Fitting an antibody to the helices of a stress-response A/B barrel protein

How do you grip a surface that is oily and charged at once? Our target is a stress-response A/B barrel domain-containing protein from Umbelopsis, and the site is mostly helical, with leucines, valines and a methionine set among glutamates and lysines. A binder has to cover the nonpolar side chains without stranding the charges away from water. Every structure and binding outcome here is a computed prediction, and none is measured in an assay.

Here is the target: MTVVHVVLVKFKAEVGEAMKQELCNKVVSLKDVIPGIIKASAGKNFSDRSKGFEWGWVFEHTSKKDLDDYAVHPAHQEFVKLLGNYRTDILAFDYEI

And here is the starting antibody Fv: VH: QVQLQQSGAELVRPGTSVKISCKASGYTSTLLEIGWVKQRPGHGLEWIGDILVGFGATNYNEKFKGKATLTADTSSSTAYMQLSSLTSEDSAVYFCATDKDGEQYWGQGTTLTVSS VL: DIQMTQSSSSFSVSLGDRTTITCKASEDVYKQFAWFQQKPGNAPRLLISGVRYLQTGVPSRFSGSGSGKDYTLSITSLQTEDVATYYCQQYYELPDTFGGGTKLEIK

Co-folded model of the target and the binder:
């Protein structure tokens, strides 16, 4: 069963748009390093129903196991630590298709 | 291969300031982040703060605000930490560290001795 | 701030034995947790991140486990090169914080 992993973030007020874009480029680049990612995209929110969430990304993983392996992978952990320095809120939402 | 090279040991008097450098080589990303850690005997490891070199963005442990100031020179991939109003409690080994591709790299450490 | 407690400051262990080092966080760190090794005169070395992921070059005799507030580093078949101080760290919430360290010695 393919797993869809959705993440939404809010950034600290001092984080500029160029930096947000670079962080999102970094997370999407993980598809080139971590096995089991079918596709990945990231983008800036343009909806007015987003409760202040500014950017998000969507990953498709080949299985729940591959999502679990992604979560602990050192490249992902490096990104989580970096993002944690600059986010004020984060929401994850996962489902199977 | 990423390497972090720190400036040499410092022996200074109380009330002065010192600036410690950490030069990264083998790193080409705009997302080079240099973290700083203090180690004193009996006090373990303390995170001071970090700086994202390409953007100058910083985070400080509240305990070190006013004591430490983090800056960077993007063109040389060098991070700096200035410690001000030095006291004997600032005597420690200071490390810089960064992550790349899931690996972590540490500088060799800079020993600061503040003698009264 | 999230406090990290390593209840033992030192252990004496025989070569070839199994040992465990524990670390307790003052609140849930959601598995954003690491173990470091440090030998005198050297910088700390990251051994394990994400609770259980061994860094490149770390021997398989090292393993990590835990969840919530309670985390464990296990070393099987202890070797002379494993003599060091071991630190836990959380990176869930700023400031990043470390445990006080556990020194591992050979009997």
């Amino acid at each position: 069963m393919t797993v869809v992993h959705v993440v939404l973030v809010k950034f600290k007020a001092e984080v500029g748009e160029a930096m947000k874009q670079e962080l999102c480029n970094k997370v999407v680049s993980l598809k080139d390093v971590i096995p089991g990612i079918i596709k990945a995209s990231a983008g800036k929110n343009f909806s007015d129903r987003s409760k202040g969430f500014e950017w998000g990304w969507v990953f498709e993983h080949t299985s729940k196991k591959d999502l679990d392996d992604y979560a602990v992978h050192p490249a992902h952990q490096e990104f989580v630590k970096l993002l944690g320095n600059y986010r004020t809120d984060i929401l994850a939402f996962d489902y199977e298709i | 291969q990423v390497q972090l090279q720190q400036s040499g040991a410092e022996l200074v008097r109380p009330g002065t300031s010192v600036k410690i450098s950490c030069k990264a080589s083998g790193y080409t990303s705009t997302l080079l982040e240099i973290g700083w850690v203090k180690q004193r005997p009996g006090h373990g490891l303390e995170w001071i703060g970090d700086i994202l070199v390409g953007f100058g963005a910083t985070n400080y442990n509240e305990k070190f605000k006013g004591k430490a100031t983090l800056t960077a020179d993007t063109s040389s991939s060098t991070a700096y930490m200035q410690l001000s109003s030095l006291t004997s409690e600032d005597s420690a080994v200071y490390f810089c560290a960064t992550d790349k591709d899931g690996e972590q790299y540490w500088g060799q450490g800079t020993t600061l001795t503040v003698s009264s | 701030d999230i406090q990290m407690t390593q209840s033992s400051s030192s252990f004496s262990v025989s070569l070839g034995d199994r040992t465990t080092i524990t670390c307790k966080a003052s609140e849930d760190v959601y598995k954003q947790f690491a173990w470091f090794q440090q030998k005198p005169g050297n910088a700390p070395r990251l051994l394990i991140s994400g609770v259980r992921y061994l860094q490149t070059g770390v021997p398989s005799r090292f393993s990590g486990s835990g969840s919530g507030k309670d985390y464990t580093l296990s070393i099987t078949s202890l070797q002379t090169e494993d003599v060091a101080t071991y630190y836990c760290q959380q990176y869930y919430e700023l400031p990043d914080t470390f445990g006080g360290g556990t020194k591992l010695e050979i009997k």

Numbering runs sequentially along each chain. Antibody residues always carry VH or VL, and residues without that label belong to the target. Each mutant is built on the running best and compared with it, beginning with the starting design.

We begin with VH Asp99His and VL Ser49Leu. The aspartate lies against Glu78 and forms a salt bridge with Lys81, while the serine only brushes Gln77. Binding after these substitutions is predicted to be on par with that of the running best, which stays. The histidine keeps the Glu78 contact, and the leucine reaches Pro74 and Gln77. Lys81 now pairs with VL Asp96, which may offset the lost bridge.

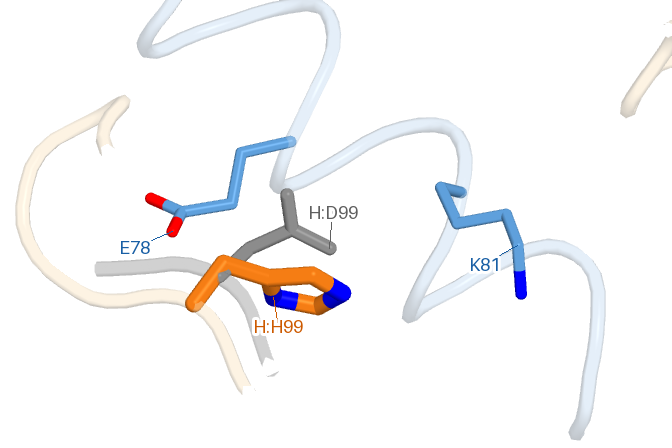
VH Asp99His beside Glu78 and Lys81, with the old side chain gray, the new one orange and target residues blue. Throughout, dashed lines are the polar contacts of just the one model drawn; the text counts only contacts that most of the models share.

Next come VH Phe55Tyr, VH Ala57Arg, VL Gly50Lys and VL Tyr92Phe. The phenylalanine covers Ala18, Met19 and Glu22, and the alanine touches Met19 and hydrogen-bonds through its backbone to Tyr86. The glycine grazes Val72 and Gln77, the tyrosine Arg87. Edited this way, the antibody is expected to bind far less strongly. No reliable pose emerges, so we can only suspect that long, charged side chains crowd places that held small ones.

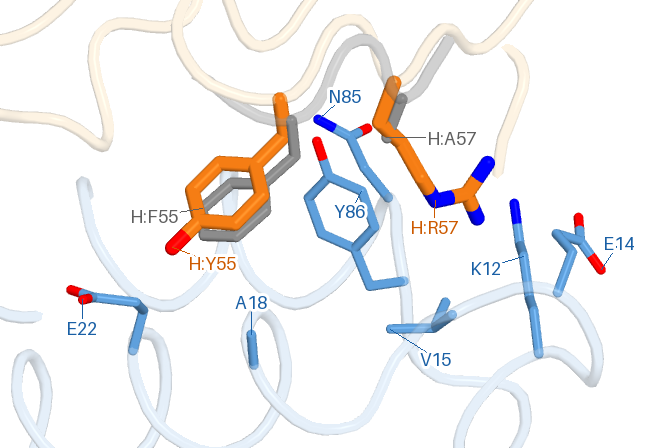
VH Ala57Arg and VH Phe55Tyr near Ala18, Glu22, Asn85 and Tyr86.

Now take VH Asp99Thr with VH Gln104Asn, replacing the aspartate beside Glu78 and Lys81 and a glutamine that skims Lys81. Binding-wise, this mutant is modelled as about unchanged, and it is not kept. The threonine rests on Glu78, and the asparagine finds no lasting contact. VL Asp96 again takes over Lys81, and VH Asp101 pairs with Lys26, so the original bridge looks replaceable.

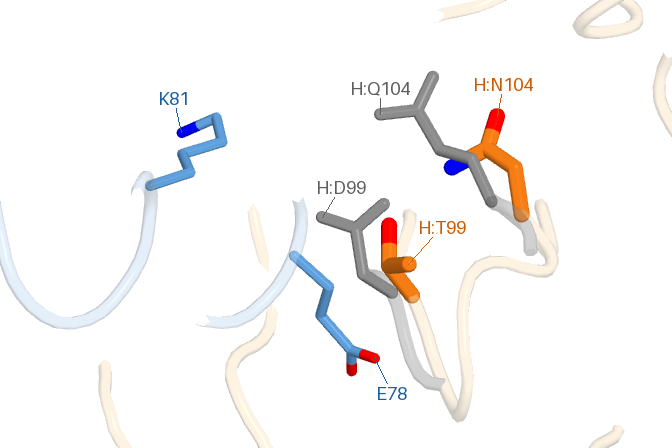
VH Asp99Thr and VH Gln104Asn with Glu78 and Lys81.

Consider VH Thr30Ser, VH Leu52Thr, VH Asn59Asp and VL Tyr53Asn. The threonine hydrogen-bonds to Glu22, and the asparagine to Lys12 and the Asn85 backbone. The leucine covers Met19 and Tyr86, while the tyrosine lies along Val72, His73 and Pro74. Predicted binding is far worse than that of the running best. The pose is too uncertain to read, though disturbing both chains' footholds together is a plausible cause.

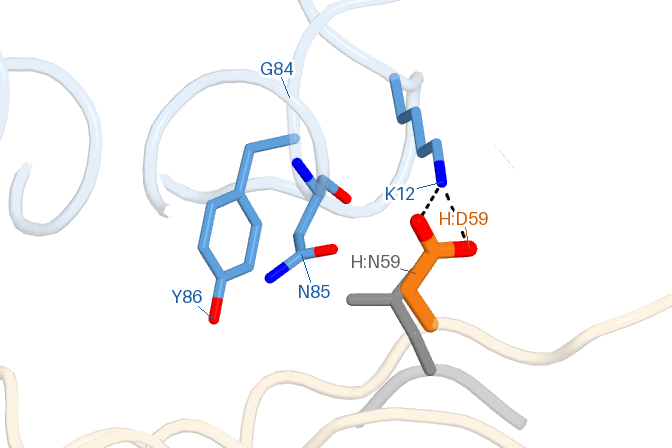
VH Asn59Asp near Lys12, Gly84, Asn85 and Tyr86.

Our next mutant carries VH Glu33Pro, VL Tyr30Arg and VL Tyr92Phe. The glutamate sits on Leu82 and hydrogen-bonds to Asn85 and Tyr86. The first tyrosine has no regular partner, and the second hardly meets Arg87. With these substitutions, the antibody is predicted to bind less strongly. None of the new residues holds the target, and VH Leu31 also leaves Leu82. Proline may simply cover that leucine poorly.

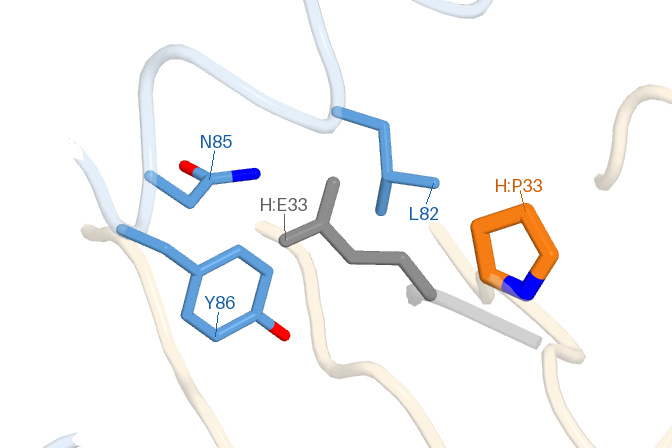
VH Glu33Pro beside Leu82, Asn85 and Tyr86.

We turn to VH Phe55Tyr, VH Asp99Lys and VL Tyr53Leu, whose original residues meet Ala18, Met19 and Glu22; Glu78 and Lys81; and Val72 through Pro74, respectively. Computed binding is severely impaired, and no trustworthy pose is found. The lysine could repel Lys81, but the added hydroxyl at VH 55, shared with an earlier large loss, is also a suspect.

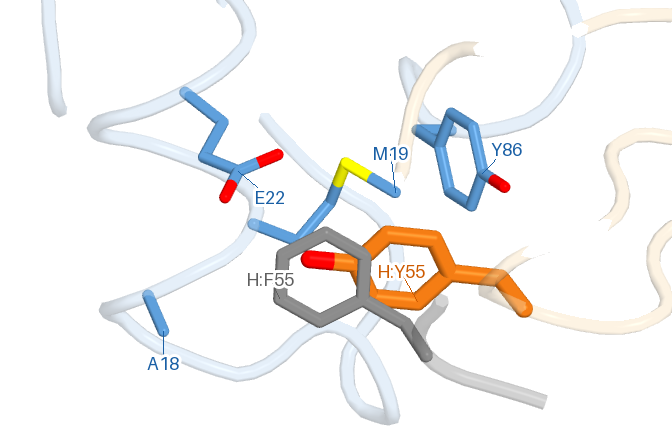
VH Phe55Tyr near Ala18, Met19, Glu22 and Tyr86.

Now we combine VH Asp99Asn, VH Asp101Pro, VL Ser49Ala and VL Tyr53Phe. The first aspartate meets Glu78 and Lys81, and the second binds Glu78 through its backbone. The serine brushes Gln77, and the tyrosine spans Val72 through Pro74. Predicted binding is worse than that of the running best. The phenylalanine keeps its partners and the alanine touches Pro74, but the asparagine makes only glancing contact. Proline has no backbone NH to offer Glu78, and VH Gly102 loses its bond there too, a likely cost.

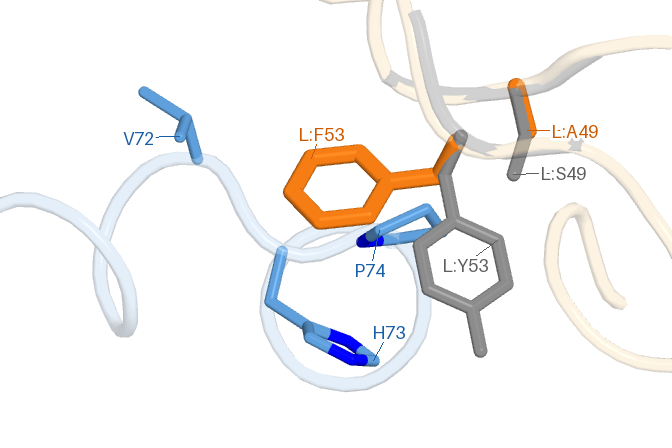
VL Tyr53Phe and VL Ser49Ala by Val72, His73 and Pro74, with the old binder laid onto the new pose.

Then come VH Leu52Trp, VH Asp101Asn, VL Gly50Ala and VL Tyr53Phe. The leucine touches Met19 and Tyr86, the aspartate's backbone holds Glu78, the glycine skims Val72 and Gln77, and the tyrosine covers Val72 through Pro74. So edited, the antibody is expected to bind less strongly. The tryptophan extends to Glu22, Leu23 and Leu82, but VH Leu31 loses Leu82 and the phenylalanine misses His73. The large ring may displace useful packing as it adds its own.

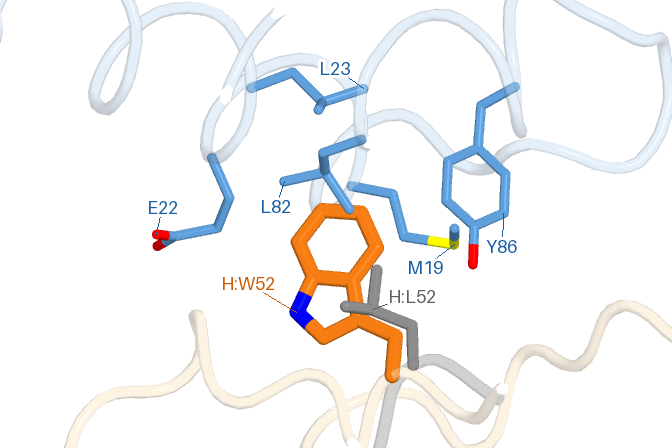
VH Leu52Trp among Met19, Glu22, Leu23, Leu82 and Tyr86.

Take VH Glu33Leu, VL Tyr53Gln and VL Tyr91Phe. The glutamate contacts Leu82, Asn85 and Tyr86, and the first tyrosine Val72 through Pro74. The second rests on Gln77 and Lys81, hydrogen-bonding to Gln77. Binding-wise, this mutant is predicted to be improved, and it becomes the running best. The leucine keeps Leu82, the glutamine Val72 and Pro74, and the phenylalanine Gln77 and Lys81. The backbone of VL Tyr92 gains a bond to Arg87. Sparing a carboxylate from burial beside Leu82 may outweigh the lost hydrogen bonds, though no substitution is tested alone.

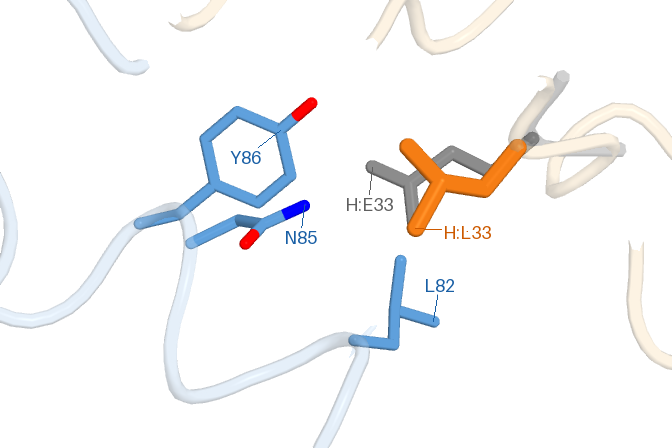
VH Glu33Leu beside Leu82, Asn85 and Tyr86.

On that background we try VH Phe55Met, VL Arg52Thr and VL Asp96Gln. The phenylalanine covers Ala18, Met19 and Glu22. The arginine touches Val72 and now forms salt bridges with Asp68 and Asp69, while the aspartate just reaches Lys81. Modelled binding is far worse than that of the running best. The methionine retains only Met19, the threonine loses contact, and the glutamine stays marginal. Both edges of the interface loosen, which probably explains the drop.

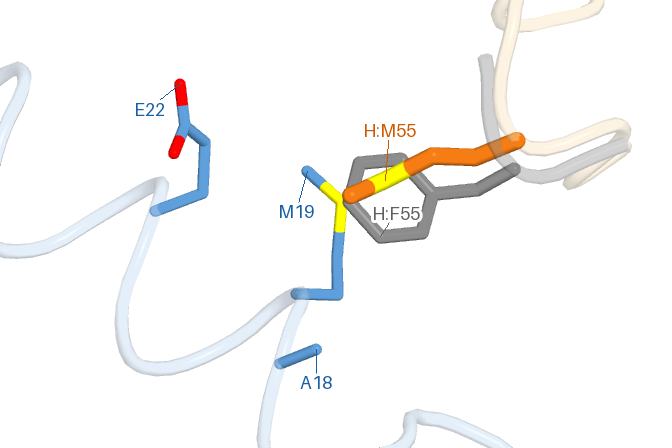
VH Phe55Met near Ala18, Met19 and Glu22.

Next are VH Leu52Ala and VL Gln32Tyr, replacing the leucine on Met19 and Tyr86 and a glutamine on Val80. With this pair, the antibody is predicted to bind far less strongly. The alanine meets Asn85 and Tyr86, and the tyrosine Ala71, Val72 and Gln77. VH Phe55 slides to Glu14 and Val15. Uncovering Met19 may be costly in this setting, but the contacts alone do not settle it.

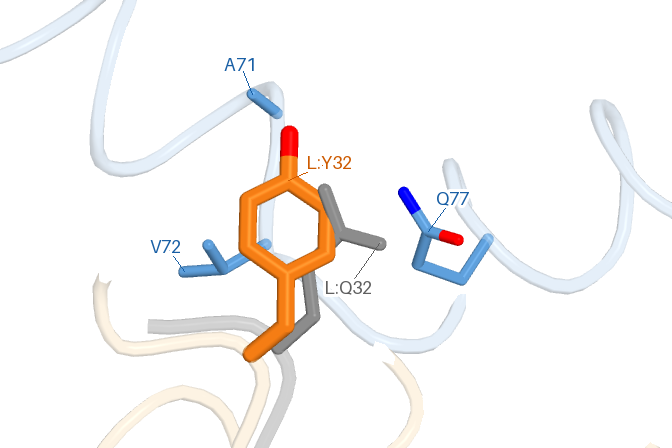
VL Gln32Tyr near Ala71, Val72 and Gln77, with the old binder laid onto the new pose.

Now consider VL Tyr30Asn, VL Gln32Tyr and VL Gln53Tyr. The outgoing tyrosine has no steady partner, the first glutamine touches Val80, and the second Val72 and Pro74. Computed binding is essentially unchanged, so the running best stands. The pose shifts, with VL Tyr32 on Gln77 and VL Tyr53 recovering His73. VH Leu31 gains Leu23 and Tyr86 while VH Leu33 loses Leu82, so gains and losses may cancel.

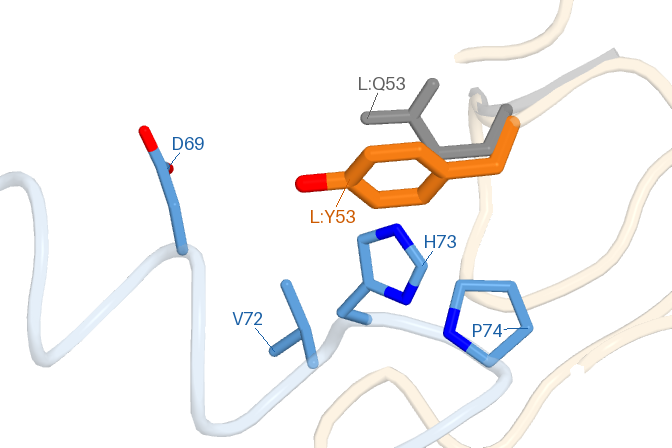
VL Gln53Tyr by Asp69, Val72, His73 and Pro74, with the old binder laid onto the new pose.

We move to VH Leu33Val, VL Gln32Gly, VL Arg52Lys and VL Phe91Tyr. In order, the old residues contact Leu82; Val80; Asp68, Asp69 and Val72; and Gln77 and Lys81. Predicted binding falls far below that of the running best. The valine scarcely reaches Leu82, the glycine and lysine hold nothing steadily, and the tyrosine keeps only Lys81. Reach and shape seem to matter, since lysine preserves arginine's charge without preserving its salt bridges.

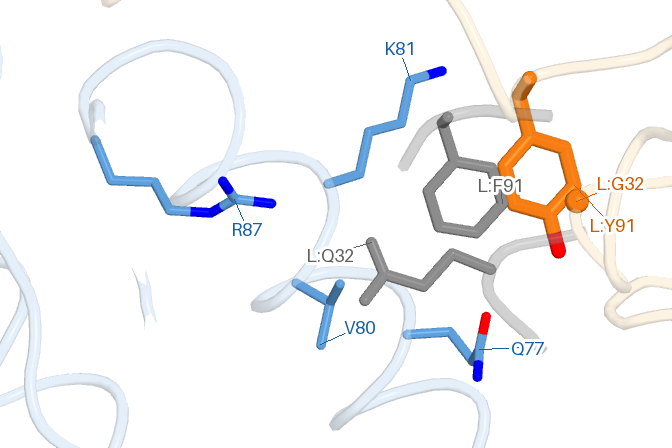
VL Phe91Tyr and VL Gln32Gly near Gln77, Val80, Lys81 and Arg87.

Here is VH Leu52Ala with VL Leu54Arg. The first leucine covers Met19 and Tyr86, and the second has no stable target contact. Edited thus, the antibody is expected to bind less strongly. The pose moves, the alanine settles by Asn85 and Tyr86, and the arginine stays unengaged. VH Ser29 and VH Thr30 gain bonds to Glu22, apparently too little here to repay the packing lost at VH 52 and VH 55.

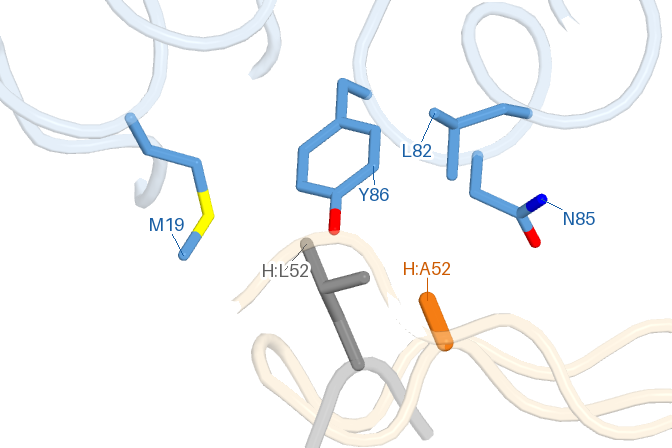
VH Leu52Ala near Met19, Leu82, Asn85 and Tyr86.

Another mutant joins VH Asp101Asn, VL Gln53Tyr and VL Phe91Tyr. The aspartate's backbone binds Glu78, the glutamine touches Val72 and Pro74, and the phenylalanine Gln77 and Lys81. Binding-wise, it is predicted to be impaired. The asparagine keeps the backbone bond, and VL Tyr53 adds His73 and a bond to the Asp69 backbone. VL Tyr91 hydrogen-bonds to Gln77 but leaves Lys81, and VL Tyr92 releases Arg87. These exchanges offer no clear explanation.

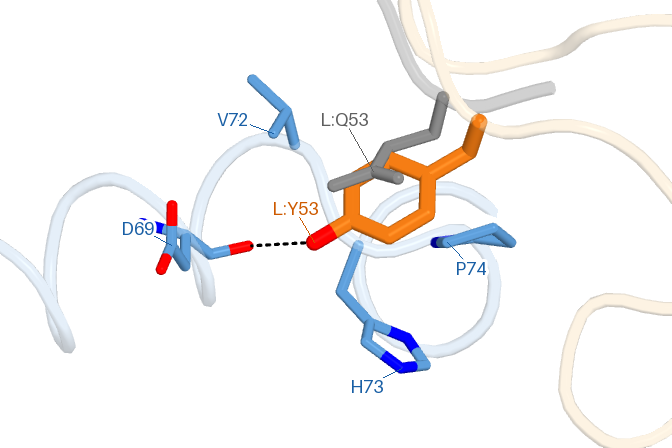
VL Gln53Tyr beside Asp69, Val72, His73 and Pro74.

Now take VH Leu52Ala, VH Gln104Gly, VL Gln32Tyr and VL Gln53Tyr. The leucine covers Met19 and Tyr86, while the glutamines respectively skim Lys81, touch Val80, and meet Val72 and Pro74. Predicted binding is better than that of the running best, and this mutant takes its place. In a shifted pose, the alanine touches Asn85, the glycine has no partner, and VL Tyr32 lies on Gln77. VL Tyr53 spans Val72 through Pro74 and bonds to the Asp69 backbone, while VH Ser29 and VH Thr30 gain bonds to Glu22. Several of these substitutions appear in earlier losing mutants, so the benefit probably depends on the combination, perhaps with glycine letting CDR-H3 adjust.

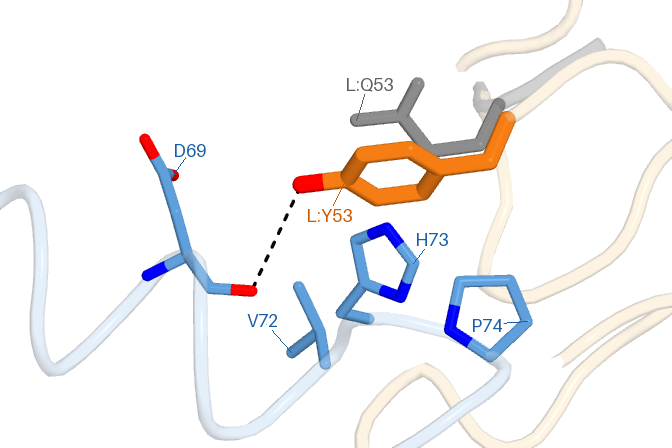
VL Gln53Tyr by Asp69, Val72, His73 and Pro74, with the old binder laid onto the new pose.

From there we make VH Asp99Thr and VH Asp101Tyr. In this pose the first aspartate lies against Glu78, and the second pairs with Lys26 and touches Val33. With these substitutions, the antibody is expected to bind more strongly, and we have a new running best. The threonine hydrogen-bonds to Glu78. The tyrosine nestles among Lys26, Ser29, Leu30, Val33 and Ala75, bonding to Ser29 and, through its backbone, Glu78. Filling that largely nonpolar patch plausibly helps, as may removing negative charge near Glu78, but we cannot divide the credit.

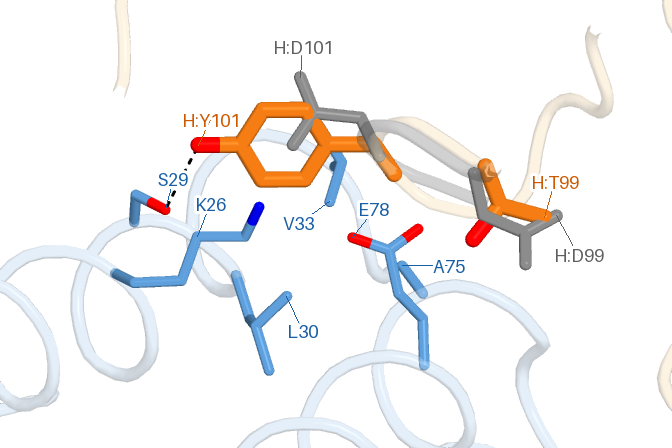
VH Asp101Tyr and VH Asp99Thr with Lys26, Ser29, Leu30, Val33, Ala75 and Glu78.

Consider next VH Phe55Asn and VH Tyr101Arg. The phenylalanine now rests on Glu14, Val15 and Tyr86, and the tyrosine occupies the patch we just saw. Modelled binding is impaired, so neither substitution is kept. The asparagine retains only Tyr86, and the arginine only Val33 and the backbone bond to Glu78. Losing the packing of both rings is the likely reason.

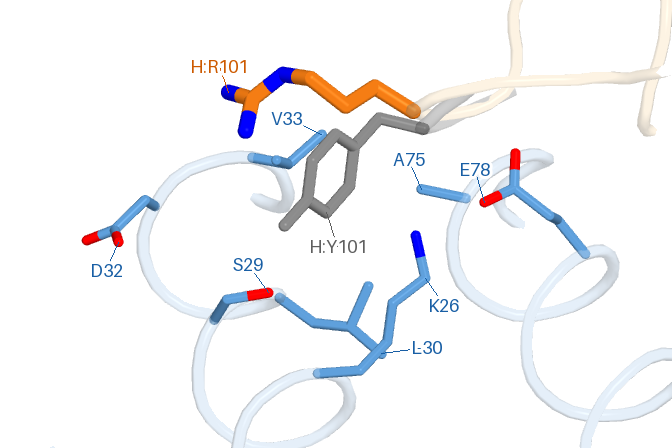
VH Tyr101Arg near Lys26, Ser29, Leu30, Val33, Ala75 and Glu78.

The best design overall therefore carries VH Glu33Leu, VH Leu52Ala, VH Asp99Thr, VH Asp101Tyr, VH Gln104Gly, VL Gln32Tyr and VL Tyr91Phe, with VL 53 back at tyrosine. It is predicted to bind far better than the start, with a confidently modelled interface.

Its sequence is: VH: QVQLQQSGAELVRPGTSVKISCKASGYTSTLLLIGWVKQRPGHGLEWIGDIAVGFGATNYNEKFKGKATLTADTSSSTAYMQLSSLTSEDSAVYFCATTKYGEGYWGQGTTLTVSS VL: DIQMTQSSSSFSVSLGDRTTITCKASEDVYKYFAWFQQKPGNAPRLLISGVRYLQTGVPSRFSGSGSGKDYTLSITSLQTEDVATYYCQQFYELPDTFGGGTKLEIK

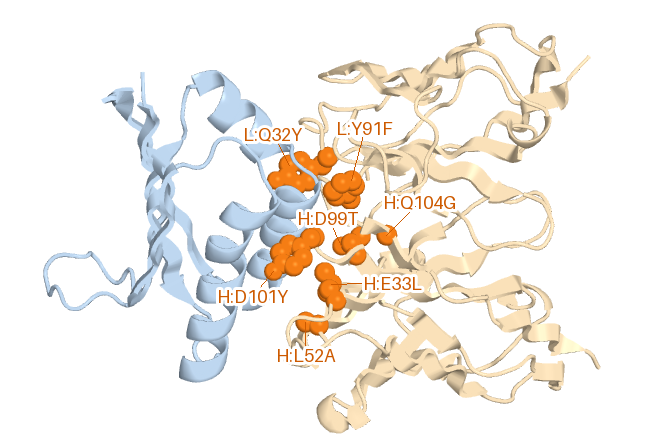
The whole final complex, with the target pale blue, the binder pale orange and side chains that differ from the start as orange spheres.

So what does this target want? Remembering that substitutions always come in groups here, the predictions favor leucines at VH 31 and VH 33 over Leu82, and tyrosine at VH 101 against Leu30, Val33 and Ala75. They favor further rings around the site: VH Phe55 by Val15 and Tyr86, VL Tyr53 along Val72 through Pro74, and VL Tyr32 and VL Phe91 on Gln77.

The target's polar groups call for matched partners. VH Ser29 and VH Thr30 hold Glu22, VH Thr99 and the CDR-H3 backbone hold Glu78, and VH Asn59 holds Asn85. VL Arg52 pairs with Asp69, and VL Asp96 with Lys81.

The predictions argue against proline at VH 33 or VH 101, and against replacing VH Phe55 or VL Arg52, since every mutant that does so fares worse. Alanine at VH 52 is favored only in the company it keeps in the best design, so avoid treating it as a gain that travels alone.